The target is the Xcc1710-like domain-containing protein from Woeseia.

Target sequence: MKFTRDNHTHLSIRRIERGALTIGEETFTESIALTSDTLLRDWPELAVDQLDLNALQRLLDEKPEVIVLGTGWQHQFAPRELMFDLARRGIGLETMDTPAACRTFNILVGEGRRPAALLLID

Starting binder, a nanobody (VHH): EVQLLESGGGLVQPGGSLRLSCAASGRTSGIIRMAWFRQAPGKERELVSEIFEDGSTNYADSVKGRFTISRDNSKNTLYLQMNSLKPEDTAVYYCNALDEDRLRYSLYWGQGTLVTVSS

A model of the two together, with the target as the first chain:
């Protein structure tokens, strides 16, 4: 017989506050990216409308099925060309405000998907 | 949500031809691009061809001149005509749709159809 603990090794966003996110036991006040098992720190300030594949390369290296882009506390549009560039790689892009992105990331991880999230904190 | 169902795969000799179909159903009005991907055993999935709303198309270099993507909007069906097939074309072929709904973009996948090119 094997003991299996429920969902306790995945990174999840545990608290969402204006200007701050708590992931695991650590609180972030600057933009952060993650997968279910990796934190990606030190993101330069990025304008959502200027994002391209080069800006996302660190997430692409994680080979995600979908990128969840949290655009800050106000929803912003990602460039249309970025959407097509990701689609050519078979990668989805879902854009939403950062609180919604956090909730979406947690859901996708819980479903066994392989999301990567870039969460802008403004 | 969009559902995609591929058909037309099978066993064919080198130099032969096959026509793949992908029927799209559900909320199809938001589809802005459709594509064929393929995955050979032990390899990463790769883009084969894509077609956009305006009818423009792109092809992977390995299939240019041999494969033709097309779409029948009245039937919500994507096609891939594959001619001059080579053993290297052996793969599971996947239909893919890029959907846009009020600035949310989603990719949908079919379950795939196997193409085997062998003597």
């Amino acid at each position: 017989m094997k003991f299996t603990r429920d969902n306790h090794t995945h990174l999840s966003i545990r608290r969402i506050e204006r200007g701050a996110l708590t992931i695991g036991e650590e609180t972030f006040t600057e933009s952060i990216a993650l997968t279910s098992d990796t934190l990606l720190r030190d993101w330069p300030e990025l304008a959502v409308d200027q994002l391209d594949l080069n800006a996302l390369q660190r997430l692409l290296d994680e080979k995600p099925e979908v990128i969840v882009l949290g655009t800050g506390w106000q929803h912003q549009f990602a460039p249309r060309e970025l959407m097509f560039d990701l689609a050519r790689r078979g990668i989805g892009l879902e854009t939403m405000d950062t609180p919604a992105a956090c909730r979406t990331f947690n859901i996708l991880v819980g479903e066994g998907r392989r999301p990567a999230a870039l969460l802008l904190i403004d | 949500e969009v559902q995609l169902l591929e058909s037309g795969g099978g066993l064919v000799q080198p130099g032969g031809s096959l026509r793949l179909s992908c029927a799209a159903s559900g909320r199809t009005s938001g589809i802005i691009r459709m594509a064929w991907f393929r995955q050979a055993p032990g390899k990463e999935r790769e883009l084969v061809s894509e077609i956009f709303e305006d009818g423009s198309t792109n092809y992977a270099d390995s299939v240019k001149g041999r494969f033709t993507i097309s779409r029948d909007n009245s039937k919500n069906t994507l096609y891939l005509q594959m001619n001059s097939l080579k053993p290297e074309d052996t793969a599971v072929y996947y239909c893919n749709a890029l959907d846009e709904d009020r600035l949310r973009y989603s990719l949908y996948w079919g379950q795939g159809t196997l193409v085997t090119v062998s003597s």

All structures and binding outcomes here are computed predictions, and none comes from an assay.

Trial 1, R33S with R104V: by prediction, probably a far worse binder than the starting design. In that design, R33 of the binder's CDR1 lies against target A87 and hydrogen-bonds to its backbone, while R104 of CDR3 only grazes target E94. The variant cannot be placed reliably on the target. Serine is likely too short to do the work of R33, although the two mutations cannot be judged separately. The starting design remains the incumbent, the best so far.

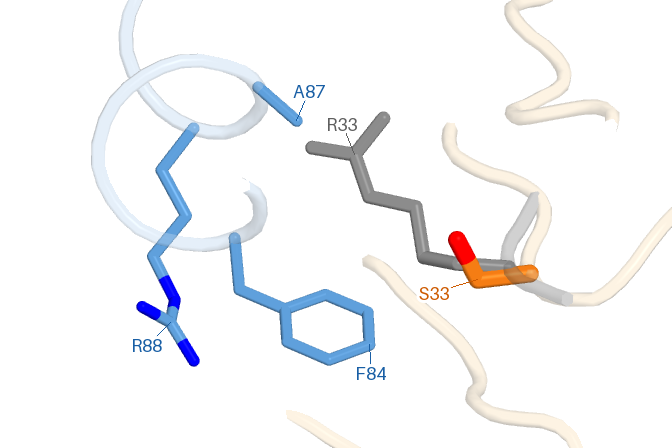
R33S, with the variant laid onto the earlier pose, showing the old side chain in gray, the new one in orange and target F84, A87 and R88 in blue. Here and below, any dashes link polar atoms that lie close in one sampled model; the description keeps to bonds found in a majority of the models.

Trial 2. Carrying R104F, the binder forms a predicted interaction with the target that roughly matches the incumbent's. The marginal contact with target E94 gives way to packing against target H75. An aromatic ring is a reasonable partner for histidine, but here the new contact brings no clear benefit, and the mutation is not kept.

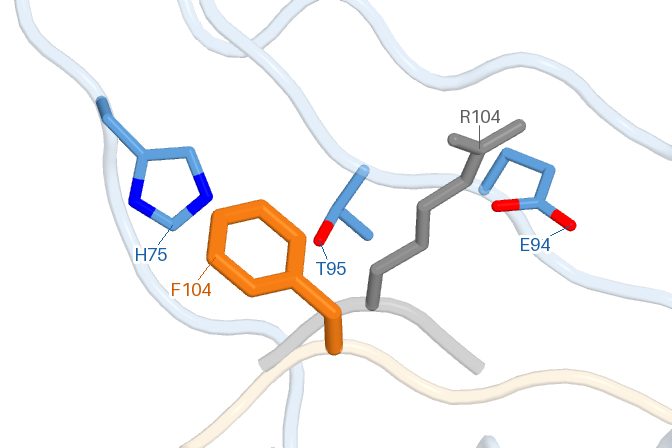
R104F beside target H75, E94 and T95.

Trial 3. In the presence of F52E and L98A, modelled binding appears greatly diminished. In the incumbent, F52 of CDR2 and L98 of CDR3 both rest against F84 on a target helix, and L98 also meets target A87. No dependable pose emerges for the variant. Putting a charge in place of one hydrophobic side chain and truncating the other plausibly strips away much of the nonpolar cover around F84. Both mutations are dropped.

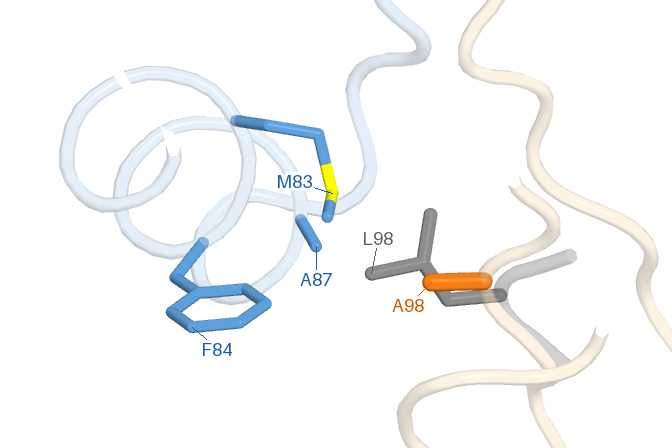
L98A with target M83, F84 and A87.

Trial 4. The L98F substitution sharply reduces predicted affinity for the target. Leucine fits against target F84 and A87, whereas phenylalanine leaves the binder without a well-defined placement. Since this mutation comes alone, hydrophobicity is evidently not enough at binder position 98. The larger, rigid ring may not fit the space beside the helix. L98 stays.

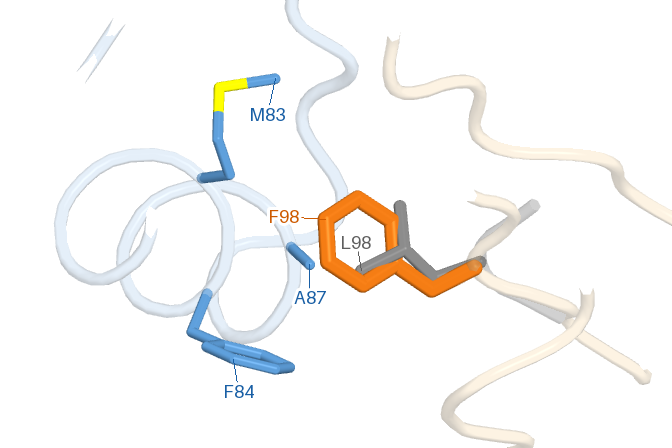
L98F next to target M83, F84 and A87.

Trial 5. With R33E and L107D, the binder is predicted to grip the target far worse. The incumbent's L107, in CDR3, covers target A87, G90, I91 and G92, a patch of nonpolar side chains and glycine backbone. Aspartate would probably pay heavily to shed its water there, and a glutamate side chain at binder position 33 cannot donate arginine's hydrogen bond to the A87 backbone. Either could be responsible, as the variant's pose is too uncertain to inspect. The incumbent stands.

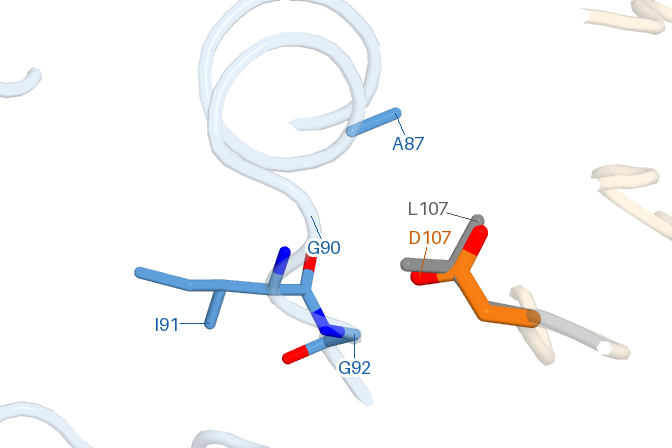
L107D, overlaid on the earlier pose, with target A87, G90, I91 and G92.

Trial 6, R33Y with L103G: probably a better binder, as computed. Binder Y33 gives up the hydrogen bond to target A87 but spreads its ring across F84, A87 and R88. In CDR3, L103 packing on target F77 is replaced by a hydrogen bond from the G103 backbone to target H75, perhaps because glycine lets the loop bend differently.

Elsewhere, binder E53 gains a salt bridge to target R80, and binder F37 and R104 reach target R89 and H75, respectively. Binder E44 loses its salt bridge to target K63, and binder L107 slips off target G90 and I91. With so much shifting, neither mutation can take the credit alone. Both enter the new incumbent.

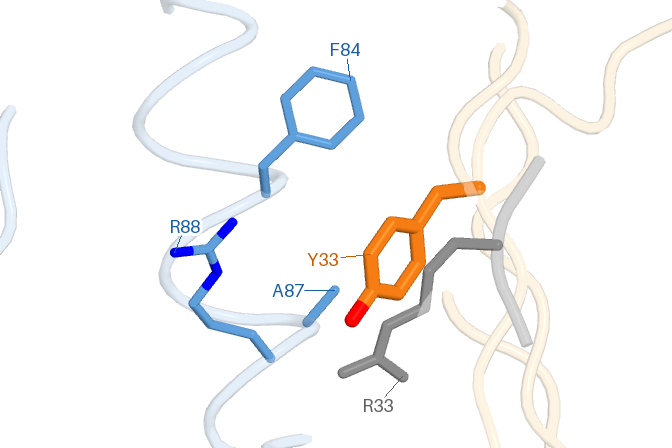
R33Y alongside target F84, A87 and R88.

Trial 7. Carrying I32Q and E50H, the binder forms a modelled interaction far weaker than the incumbent's. Q32 in CDR1 still touches target F84, though with a more polar side chain. H50 in CDR2 lies against target R88 but lacks the salt bridge that glutamate makes. The bridge from binder E53 to target R80 also goes, as do binder Y105's packing on R80 and its backbone hydrogen bond with target T95. Lost charge pairing is a likely contributor, and neither mutation is retained.

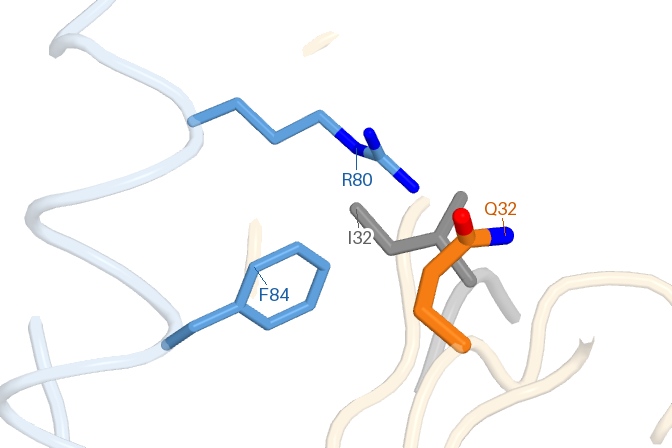
I32Q near target R80 and F84.

Trial 8. In the presence of I32V, predicted binding appears enhanced. Valine keeps isoleucine's branched, nonpolar character and its contact with target F84, with one carbon fewer. Binder E44 regains its salt bridge to target K63, and binder E50 and L98 add packing on target R88 and A87, respectively. Meanwhile binder R104 leaves target H75, and binder Y105 loses its backbone hydrogen bonding to target T95. The smaller side chain may let the binder settle more comfortably on the helix. V32 joins Y33 and G103 in the incumbent.

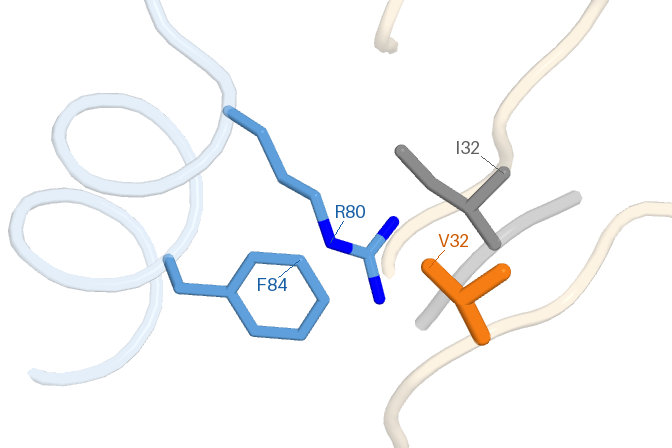
I32V near target R80 and F84.

Trial 9. The L98I substitution greatly reduces computed affinity for the target. L98 now touches target M83, F84 and A87, and its isomer yields no trustworthy pose. Size and hydrophobicity hardly change, but the branch moves closer to the backbone. Together with the phenylalanine result, this suggests that the site depends on leucine's particular shape. The incumbent is unchanged.

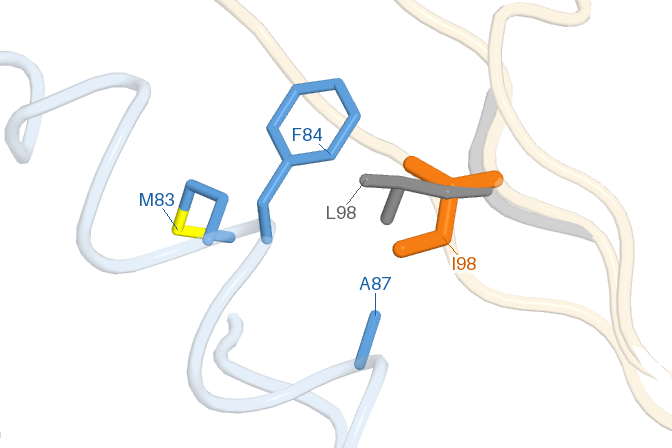
L98I, superimposed on the earlier pose, with target M83, F84 and A87.

Trial 10. With Y33K and S106N, the binder is expected to grip the target far worse. Of tyrosine's partners on the target, K33 keeps F84 and loses A87 and R88. In CDR3, S106 only brushes target E94, and N106 has no lasting contact. New packing between binder L47 and target R88 does not make up the difference. Thinner coverage of the helix is the more visible cause, but an effect of asparagine on the loop cannot be excluded. Both are discarded.

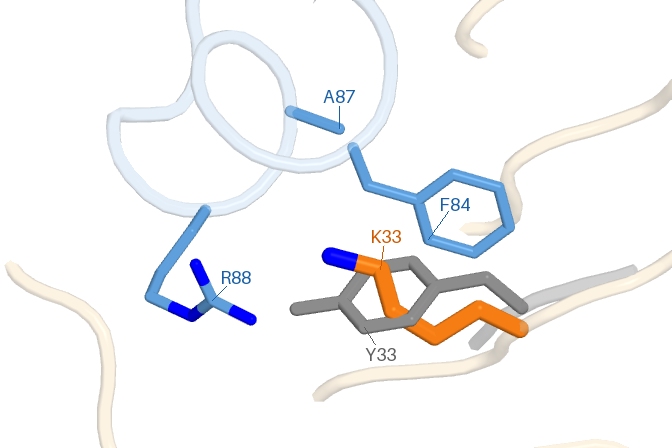
Y33K with target F84, A87 and R88.

Trial 11, Y33F with L107W: the prediction points to a far worse binder. In the incumbent, Y33 spans target F84, A87 and R88, and L107 again covers target A87, G90, I91 and G92. The variant finds no reliable orientation. Tryptophan may be too bulky for the leucine's patch, although removal of the tyrosine hydroxyl is not tested separately and could also matter. The incumbent stays.

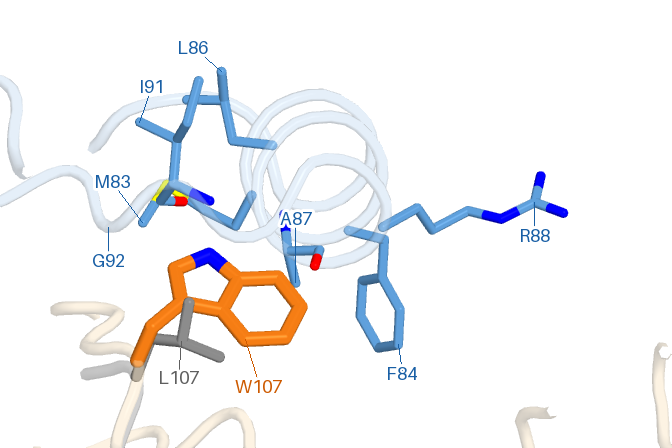
L107W, laid onto the earlier pose, among target M83, F84, L86, A87, R88, I91 and G92.

Trial 12. Carrying Y33T and L107F, the binder forms a computed interaction far weaker than the incumbent's. The same contacts around target A87 are at stake, and again the pose is unresolved. Threonine probably cannot span the helix as tyrosine does, and phenylalanine may sit poorly on target G90 to G92. Each replacement of binder L107 has come with a mutation at position 33, so the case for leucine is indirect. Neither mutation is kept.

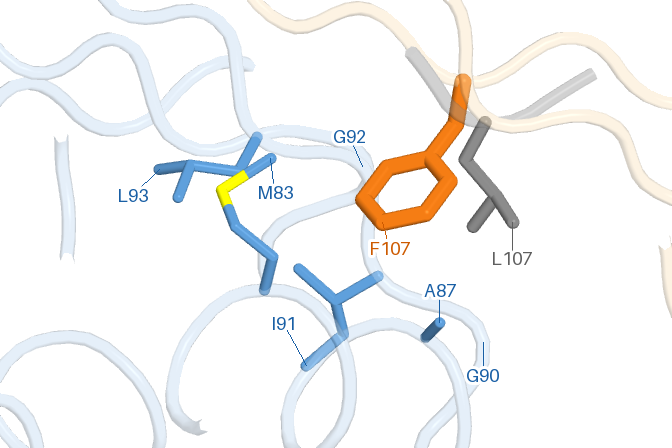
L107F with target M83, A87 and G90 through L93.

Trial 13. In the presence of S56R and Y105K, predicted binding appears severely diminished. S56 in CDR2 has no stable target contact, whereas Y105 in CDR3 hydrogen-bonds to target R80 and leans on both R80 and M83. The variant cannot be positioned with confidence. Lysine would remove the ring from M83 and bring a positive charge toward R80, a plausible penalty, though the added arginine may contribute. Both mutations are set aside.

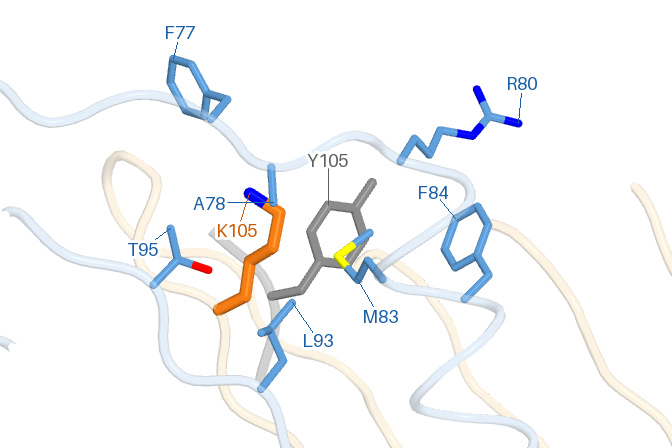
Y105K amid target residues including F77, R80, M83, F84 and T95.

Trial 14. The paired R102P and Y105W substitutions strongly reduce predicted affinity. Binder W105 still lies against target R80 and M83 but lacks tyrosine's hydrogen bond, and P102 loses arginine's faint contact with target F77. CDR3 gains salt bridges from E100 to target R80 and from R104 to target E94, plus a hydrogen bond from S106 to E94. However, binder Y33 and E50 lose packing on target R88, as does binder F37 on target R89. The new polar contacts seem a poor exchange for a close fit along the helix. The incumbent holds.

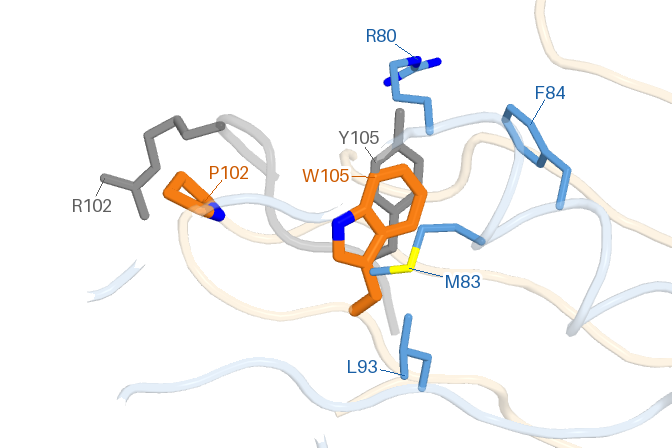
The Y105W and R102P variant, with target R80, M83, F84 and L93.

Trial 15. With V32I and S106T, the modelled binder grips the target worse. Locally little changes: binder I32 meets target F84 as valine does, and binder T106 skims target E94 as serine does. Farther away, binder Y105 loses its hydrogen bond to target R80. The result agrees with the preference for valine in trial 8, although threonine may share responsibility. V32 and S106 remain.

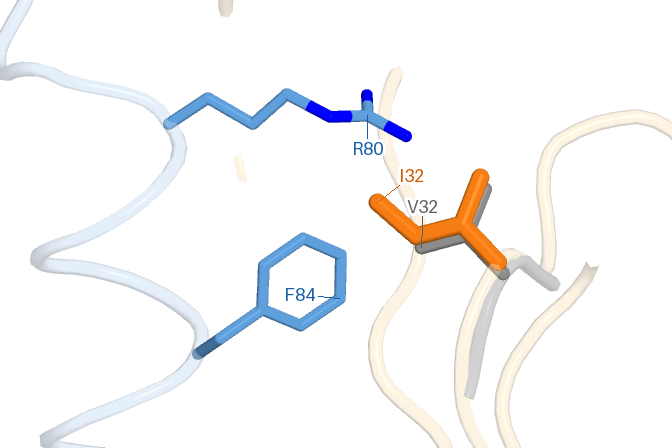
V32I beside target R80 and F84.

Trial 16, Y33R with R104F: probably a better binder, according to the prediction. Binder R33 gives up tyrosine's contact with target R88, keeps F84 and A87, and restores the hydrogen bond to the A87 backbone. Binder F104 trades arginine's hydrogen bond to the target T95 backbone for packing on target H75 and F77. Binder Y105 stops packing on target R80 but still hydrogen-bonds to it.

R104F alone is neutral in trial 2, where binder L103 occupies target F77. With G103, that ring may be free for F104, but this trial does not separate such an effect from the return of R33. Both mutations enter the incumbent.

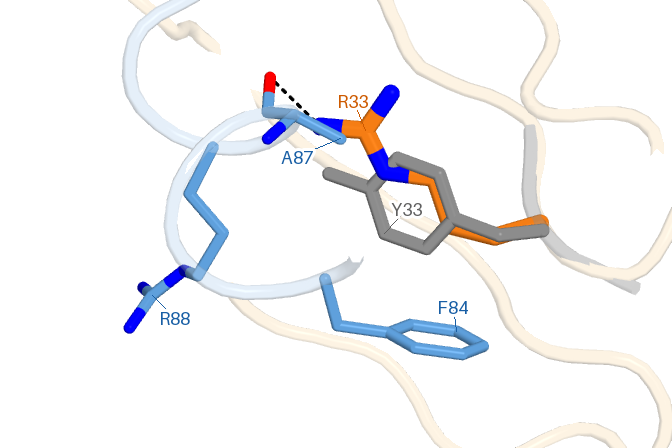
Y33R with target F84, A87 and R88.

Trial 17. Carrying R33V and F104Q, the binder forms a predicted interaction far weaker than the incumbent's. Valine cannot supply R33's hydrogen bond to target A87, and glutamine offers no aromatic face to target H75 and F77. These explanations rest on the incumbent's contacts, because the variant has no credible pose. Both mutations are rejected.

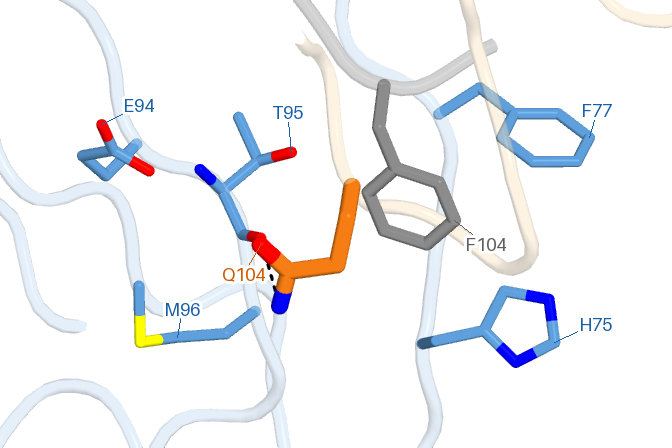
F104Q with target H75, F77, E94, T95 and M96.

The best design overall is that of trial 16, which differs from the start by I32V, L103G and R104F. It is predicted to bind far better than the starting nanobody, and its interface is modelled with confidence.

Final sequence: EVQLLESGGGLVQPGGSLRLSCAASGRTSGIVRMAWFRQAPGKERELVSEIFEDGSTNYADSVKGRFTISRDNSKNTLYLQMNSLKPEDTAVYYCNALDEDRGFYSLYWGQGTLVTVSS

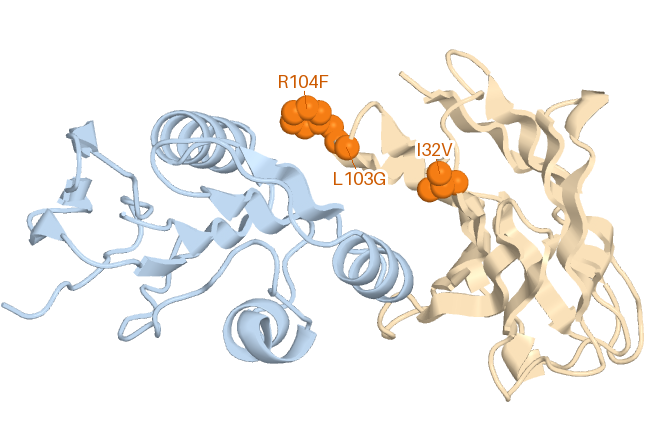
The whole final complex, with the target in pale blue, the binder in pale orange and the side chains that differ from the start as orange spheres.

The predictions favor a binder that fits closely around target F84 and A87. Binder V32, F52 and L98 supply the nonpolar surface, and single mutations give the clearest guidance: valine over isoleucine at 32, and leucine over isoleucine or phenylalanine at 98. At binder position 33, the favored designs carry arginine, which hydrogen-bonds to the target backbone, or tyrosine, which packs broadly on the helix. Binder L107 and framework residues F37 and W109 cover the adjoining surface around target G90.

Around this core, the favored design pairs acidic binder E50 and E44 with target R88 and K63, respectively. Binder Y105 offers a hydrogen bond to target R80 and a ring to M83, while binder F104, with glycine before it, meets target H75 and F77.

The predictions disfavor reshaping binder L98. On the less direct evidence of paired mutations, they also argue against new charges at the binder's hydrophobic contacts, aromatic bulk at 107, short side chains or lysine at 33, and giving up the E50 salt bridge or the Y105 hydrogen bond.